Minibinder variants against a Streptomyces carrier domain protein

The target is a carrier domain-containing protein from Streptomyces, which may be shown here as one domain of a longer chain.

Target sequence: MNTPEPAPSDTELRSWLRARVAHYAQLDAAAIDTTATLTTYGLDSVYALILCGDIEDHLGLALEPTVAWDHPTIDALAGHLEETLAQTSPSGESR

Starting minibinder, the first reference: PSLPEVIAAHLKRSKEELREEVKKNPGISEVRQNRLINASIREFLEENRSYFPHTDSPEGMRLLLATRELIQETLRIIMKELLQ

Modelled complex:
């Protein structure tokens, strides 16, 4: 039985990312394939930067602004974020 | 208006907003500070997207990243000054 508001899990992070990408692409979240590149949905570099800020706000992390280019699918991005969360103290180092 | 003009106007508005937030919460956490700065950056990019039409080129990408960095660093400096 799942409790309300559990700690972010792999599935929850991917669902959140899918919802954000769907929002910017003006699609239903169900239409977003987590293995496709973000450019498949017409998201350009401006939206990639905005998404980076959304992720920082959601997770309380500091991220490189190029993270969505370096990890250009939801699956890759989620994997990178999970590694960052596992290594980072709450106040994370810049750089 | 030119890109430098819209940046300057945005930073002026954001400075006043940050001043008000710090006045309301002088003990504002670093997490909250970063969220305010990111909200300002998001607002700027959404309102001024037309200034960045060529992000598929190295020069267009460089302009976009430089603009984001300028706004972020300027707001970080402003925040530090307000918290003194």
């Amino acid at each position: 039985m799942n409790t309300p508001e559990p700690a972010p899990s792999d599935t929850e992070l991917r669902s959140w990312l899918r919802a954000r990408v769907a929002h910017y692409a003006q699609l239903d979240a169900a239409a977003i394939d987590t293995t496709a590149t973000l450019t498949t949905y017409g998201l350009d570099s401006v939206y990639a930067l905005i998404l980076c800020g959304d992720i920082e706000d959601h997770l309380g992390l500091a991220l490189e602004p190029t993270v969505a280019w370096d990890h250009p699918t939801i699956d890759a991005l989620a994997g990178h974020l999970e590694e960052t969360l596992a290594q980072t103290s709450p106040s994370g180092e810049s750089r | 208006p030119s890109l430098p003009e819209v940046i300057a106007a945005h930073l002026k508005r954001s400075k006043e907003e940050l001043r008000e937030e710090v006045k309301k919460n002088p003990g504002i956490s670093e997490v909250r500070q970063n969220r305010l700065i990111n909200a300002s950056i998001r607002e700027f990019l959404e309102e001024n997207r037309s200034y960045f039409p060529h992000t598929d080129s190295p020069e267009g990408m460089r302009l976009l990243l430089a603009t984001r960095e300028l706004i972020q660093e300027t707001l970080r400096i402003i925040m530090k000054e307000l918290l003194q």

Structures and outcomes here are all computed: each binding call rests on how a predicted interface scores, not on a measurement.

Q: On the binder's third helix, Met61 lies against the target's Ser45 and Trp69, and Arg68 lies against Leu49 and Pro65. What do M61L and R68P do together?

A: The modelled interaction gets much weaker, and the reference stays as it is. The model no longer settles on a dependable placement, so no new contacts can be read. Proline tends to disrupt helices, which may contribute, but the pair doesn't show which mutation does the harm.

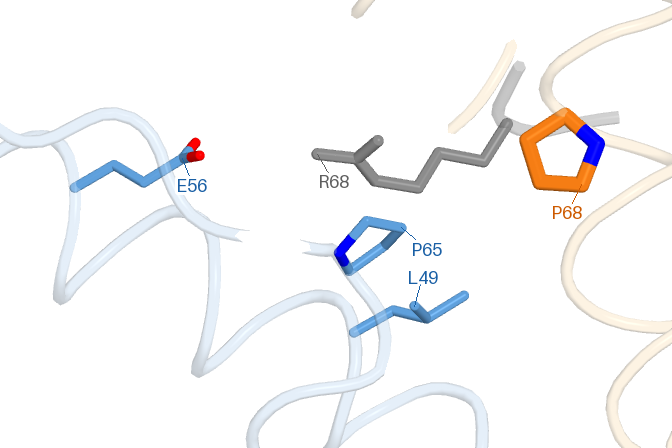
Close-up of R68P, with the old side chain in gray, the new one in orange and the target's Leu49, Glu56 and Pro65 in blue. In every panel, a dashed line is a polar contact in that particular model; the text counts only contacts that most of the models share.

Q: Arg49, on the binder's second helix, forms a salt bridge with the target's Asp44 and rests on Val46 and Tyr47. Leu65, on the third helix, covers the target's Leu49. What if the variant carries R49N and L65K?

A: Much weaker again, by prediction, and the reference is unchanged. Neither new residue has a trustworthy set of contacts. Asparagine has no charge to offer Asp44, and lysine puts a charge where a greasy side chain met leucine; either could be to blame.

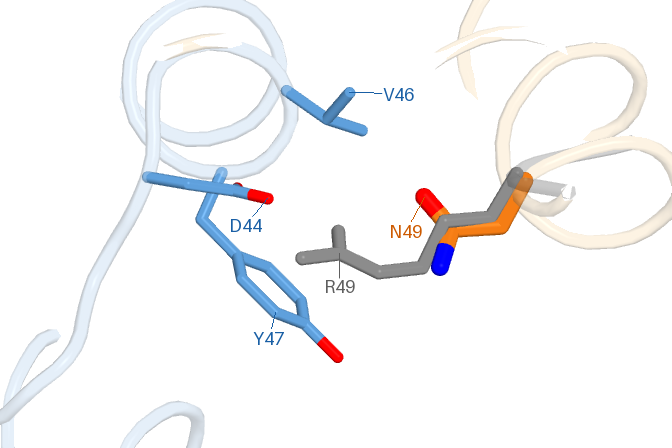
Close-up of R49N, laid onto the earlier design's pose, with the target's Asp44, Val46 and Tyr47.

Q: This variant also changes Arg49, with its salt bridge to Asp44, and adds a mutation at Leu64, a third-helix residue that nestles against the target's Ser45, Val46 and Leu49. How do R49V and L64F fare?

A: The reference holds, because the modelled interaction gets far weaker. The predicted pose is too uncertain to show what Val49 or Phe64 would touch. Valine cannot replace arginine's charge, and phenylalanine is bulkier than leucine, but the two effects can't be separated here.

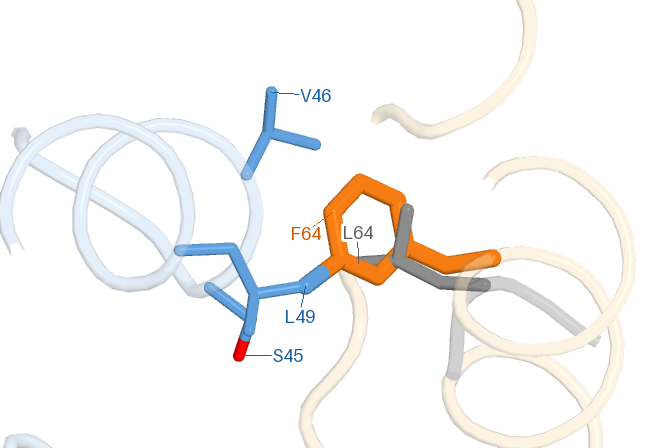
Close-up of L64F, with the target's Ser45, Val46 and Leu49.

Q: What does R49L do on its own, given that Arg49 pairs with the target's Asp44 and also lies on Val46 and Tyr47?

A: With this single mutation, the modelled interaction gets weaker, though the drop is less severe than in the variants before it. The reference remains. No reliable contacts emerge for Leu49. Leucine could still suit the greasy neighbours, so the likely loss is the positive charge facing Asp44.

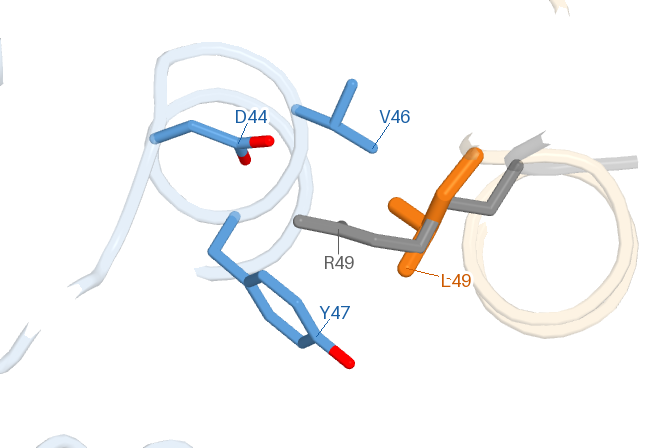
Close-up of R49L, with the target's Asp44, Val46 and Tyr47.

Q: Asn38, on the binder's second helix, hydrogen-bonds to the target's Glu56 and Asp57. Can the smaller polar residue in N38S do the same job?

A: Apparently not: the modelled interaction gets much weaker, and Asn38 stays in the reference. The prediction gives Ser38 no dependable partners. Serine is polar but shorter, so it probably can't serve both acidic residues as asparagine does.

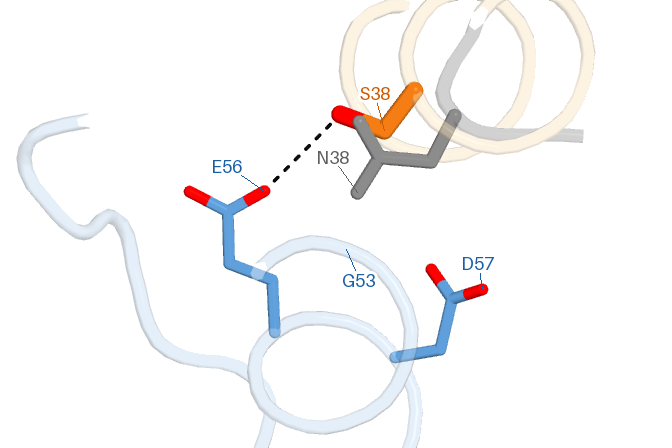
Close-up of N38S, with the target's Gly53, Glu56 and Asp57.

Q: Arg42, also on the second helix, forms salt bridges with the target's Asp54 and Asp57 and lies against Ile50. What changes with R42K, which keeps the positive charge?

A: The modelled interaction gets stronger, so R42K is carried forward in the new reference. Lys42 keeps the salt bridge with Asp54 but not the one with Asp57. It also gains a hydrogen bond to Tyr24 and lies against Tyr24 and Ile50. The contact with Tyr24 may outweigh what is lost, even with the target's like-charged Arg20 close by.

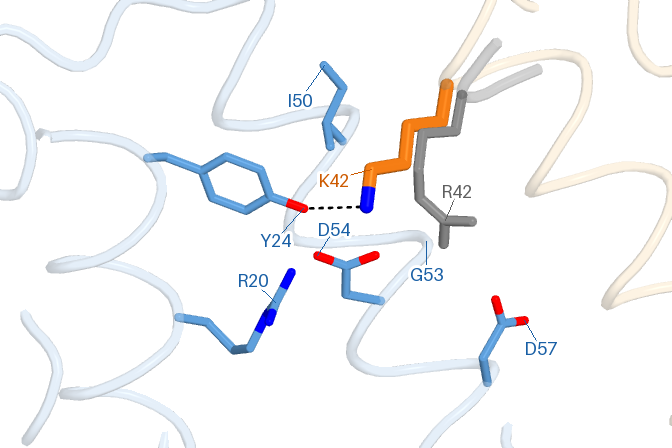
Close-up of R42K, with the target's Arg20, Tyr24, Ile50, Gly53, Asp54 and Asp57.

Q: Lys42 now bridges to the target's Asp54, bonds to Tyr24 and sits near Arg20. Would an uncharged, greasy side chain do better there, as in K42V?

A: No; the modelled interaction gets far weaker, and Lys42 is kept. Val42 ends up without a pose worth interpreting. Valine would avoid the like charge of Arg20, but it can form neither the salt bridge nor the hydrogen bond, which probably matters more.

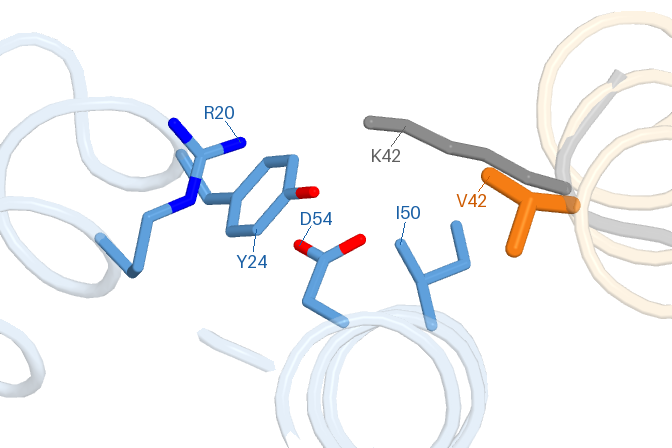
Close-up of K42V, laid onto the earlier design's pose, with the target's Arg20, Tyr24, Ile50 and Asp54.

Q: Phe52, in the loop after the second helix, only brushes the target's Val46, while Arg68 lies on Leu49 and Pro65. What comes of F52R and R68M together?

A: The reference survives, as the modelled interaction gets much weaker. Neither side chain can be placed with confidence. F52R trades an aromatic side chain for a charged one, and R68M removes a charge, but nothing here says which matters.

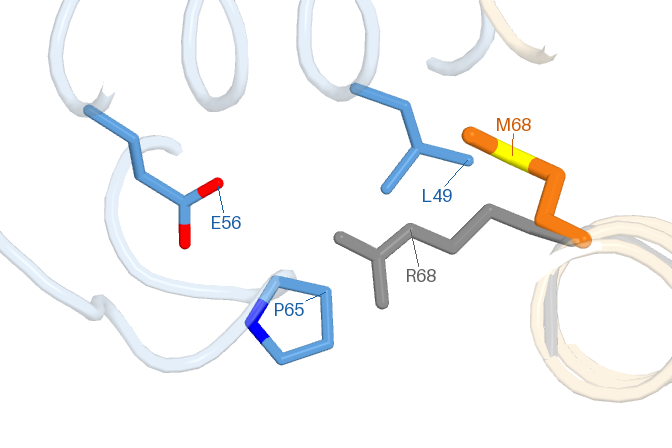
Close-up of R68M from the variant with F52R, laid onto the earlier design's pose, with the target's Leu49, Glu56 and Pro65.

Q: R68M appears again, replacing the arginine that touches Leu49 and Pro65, now beside R49W at the residue that pairs with Asp44 and covers Val46 and Tyr47. Does this combination work?

A: It makes the modelled interaction far weaker, so neither mutation is kept. The interface is again too poorly defined to list new contacts. Tryptophan is large and aromatic but carries no charge for Asp44, a plausible part of the loss, though R68M may share it.

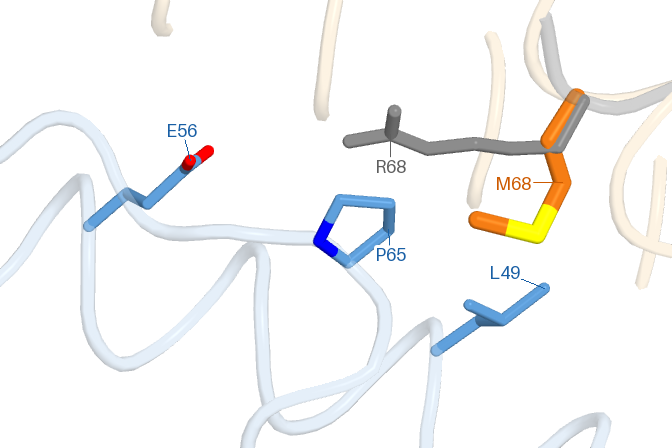
Close-up of R68M from the variant with R49W, laid onto the earlier design's pose, with the target's Leu49, Glu56 and Pro65.

Q: What happens to Leu65, which covers the target's Leu49, when L65E makes it acidic?

A: A large loss: the modelled interaction gets much weaker and the reference is retained. Glu65 has no well-defined contacts. This time the mutation stands alone, and the likely reason is that a negative charge is a poor match for the greasy surface around the target's Leu49.

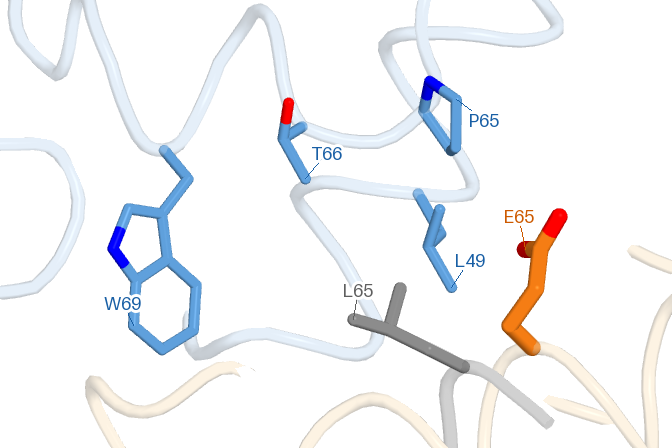
Close-up of L65E, with the target's Leu49, Pro65, Thr66 and Trp69.

Q: Leu64 touches Ser45, Val46 and Leu49, and its neighbour Leu65 touches Leu49. What if both change, through L64F and L65N?

A: The modelled interaction gets far weaker, and both leucines stay. The model can't commit to a placement for either replacement. Asparagine is polar where leucine was greasy, which may explain part of the result, but the share due to L64F remains unknown.

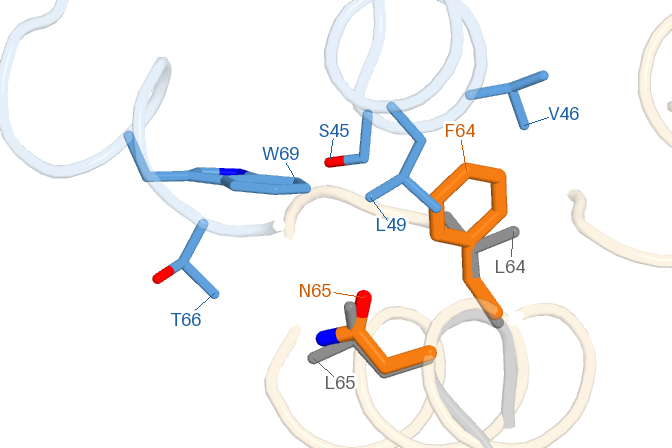
Close-up of L64F and L65N, laid onto the earlier design's pose, with the target's Ser45, Val46, Leu49, Thr66 and Trp69.

Q: Asn25, in a binder loop, has no steady contact with the target, and Glu46, on the second helix, only grazes Tyr24 and Ile50. What do N25D and E46L bring?

A: The modelled interaction gets stronger, and both mutations join R42K in the new reference. Leu46 now lies firmly against Tyr47 and Ile50, while Asp25 still has no steady contact. A greasy side chain meeting greasy neighbours probably helps, although E46L was not tested without N25D.

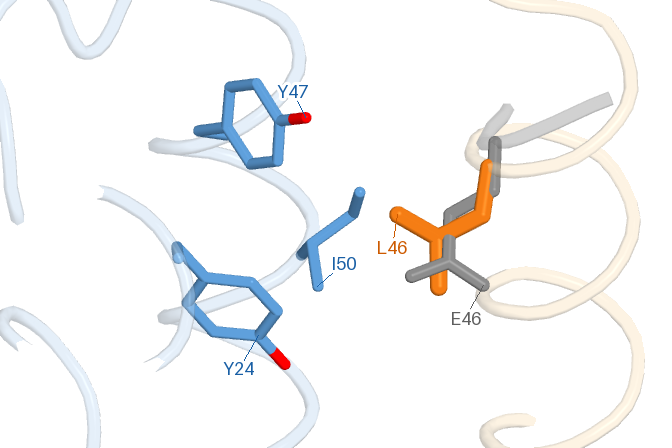
Close-up of E46L, with the target's Tyr24, Tyr47 and Ile50.

Q: Arg68 lies against the target's Leu49 and Pro65. Does R68K, another positively charged residue, change anything?

A: Hardly: the modelled interaction is about the same, and the reference keeps Arg68. Lys68 still touches Leu49 but no longer Pro65, and the binder's Leu65 loses its contact with Leu49. The similar charge and length of the two side chains may explain why so little changes overall.

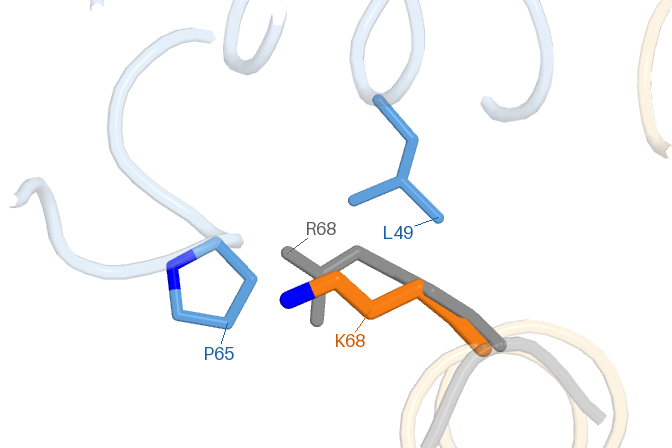
Close-up of R68K, with the target's Leu49 and Pro65.

Q: Leu46 rests on the target's Tyr47 and Ile50. Could an aromatic side chain, through L46Y, use the same spot?

A: Tyr46 does touch the same two residues, yet the modelled interaction gets much weaker, so Leu46 stays. What disappears is the nearby salt bridge between the binder's Arg49 and the target's Asp44. The bulkier tyrosine may disturb that pairing.

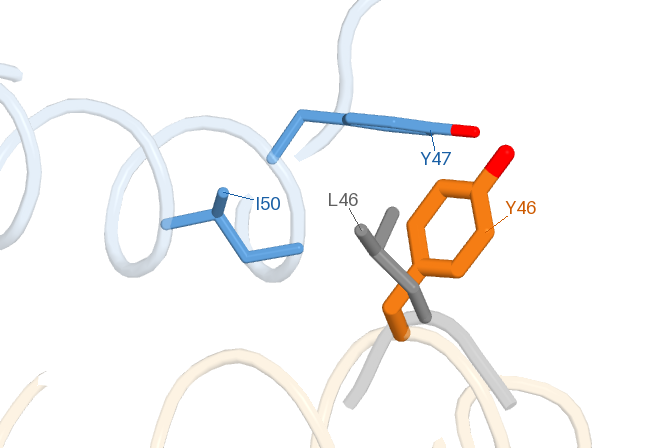
Close-up of L46Y, with the target's Tyr47 and Ile50.

Q: Thr55, in the loop before the third helix, lies against the target's Ser45, and Glu81, far along that helix, has no steady contact. What follows from T55A and E81Q?

A: The modelled interaction gets stronger, and both mutations enter the reference. Ala55 itself only skims Ser45 and Val46, and Gln81 still has no steady contact. The gains lie elsewhere: the binder's Asp56 now hydrogen-bonds to Ser45, through both its side chain and its backbone, and Leu65 reaches Pro65, while Met61 lets go of Ser45. The smaller alanine may give Asp56 room, but the pair was not separated.

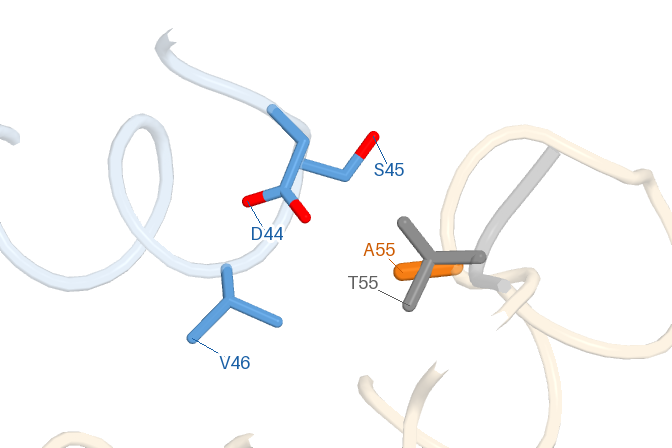
Close-up of T55A, with the target's Asp44, Ser45 and Val46.

Q: Leu65 now touches the target's Leu49, Pro65, Thr66 and Trp69. Is L65I, an equally greasy swap, tolerated?

A: Not fully, since the modelled interaction gets weaker and Leu65 remains. Ile65 keeps Pro65 and Trp69 but loses Leu49 and Thr66. Isoleucine branches closer to the backbone, so its different shape probably fits this surface less well.

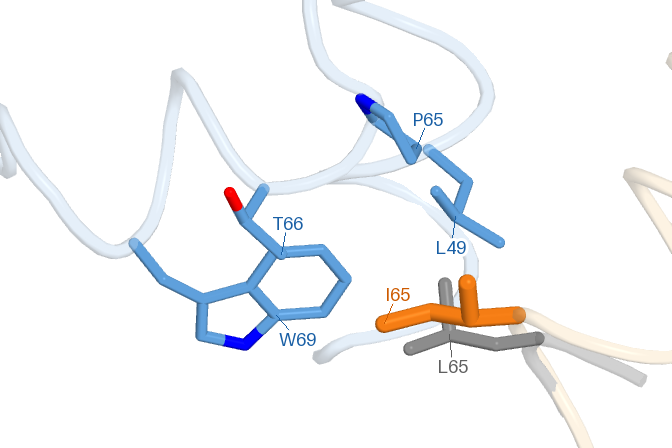
Close-up of L65I, with the target's Leu49, Pro65, Thr66 and Trp69.

The best design is therefore the last reference, carrying N25D, R42K, E46L, T55A and E81Q. Its modelled interaction is far stronger than the starting design's.

Final minibinder: PSLPEVIAAHLKRSKEELREEVKKDPGISEVRQNRLINASIKEFLLENRSYFPHADSPEGMRLLLATRELIQETLRIIMKQLLQ

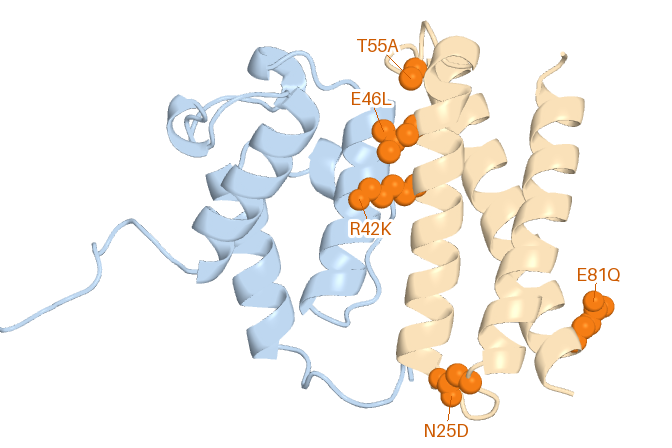
The whole final complex, with the target in pale blue, the binder in pale orange and the side chains that differ from the start as orange spheres.

What does this target want from a binder? The predictions favor a second helix that meets its acidic residues with matching chemistry. Position 49 needs arginine for Asp44: asparagine, valine, leucine and tryptophan all came with losses, though only leucine was tried alone. Position 42 needs a positive charge, with lysine preferred to arginine and valine a poor choice. Position 38 favors asparagine, which reaches Glu56 and Asp57, over serine.

Between these polar contacts, the target offers a greasy surface. Leucine looks good at position 46, where tyrosine is costly. Position 65 wants leucine itself: glutamate alone is very costly, and even isoleucine loses ground. Leu64 is best left alone, although phenylalanine was only tested alongside other mutations. Position 68 accepts arginine or lysine; proline and methionine appeared only in losing pairs, so the case against them is weaker. In the loop, alanine at position 55 looks favorable and Asp56 is worth keeping for Ser45, with the doubt that T55A was tested only with E81Q.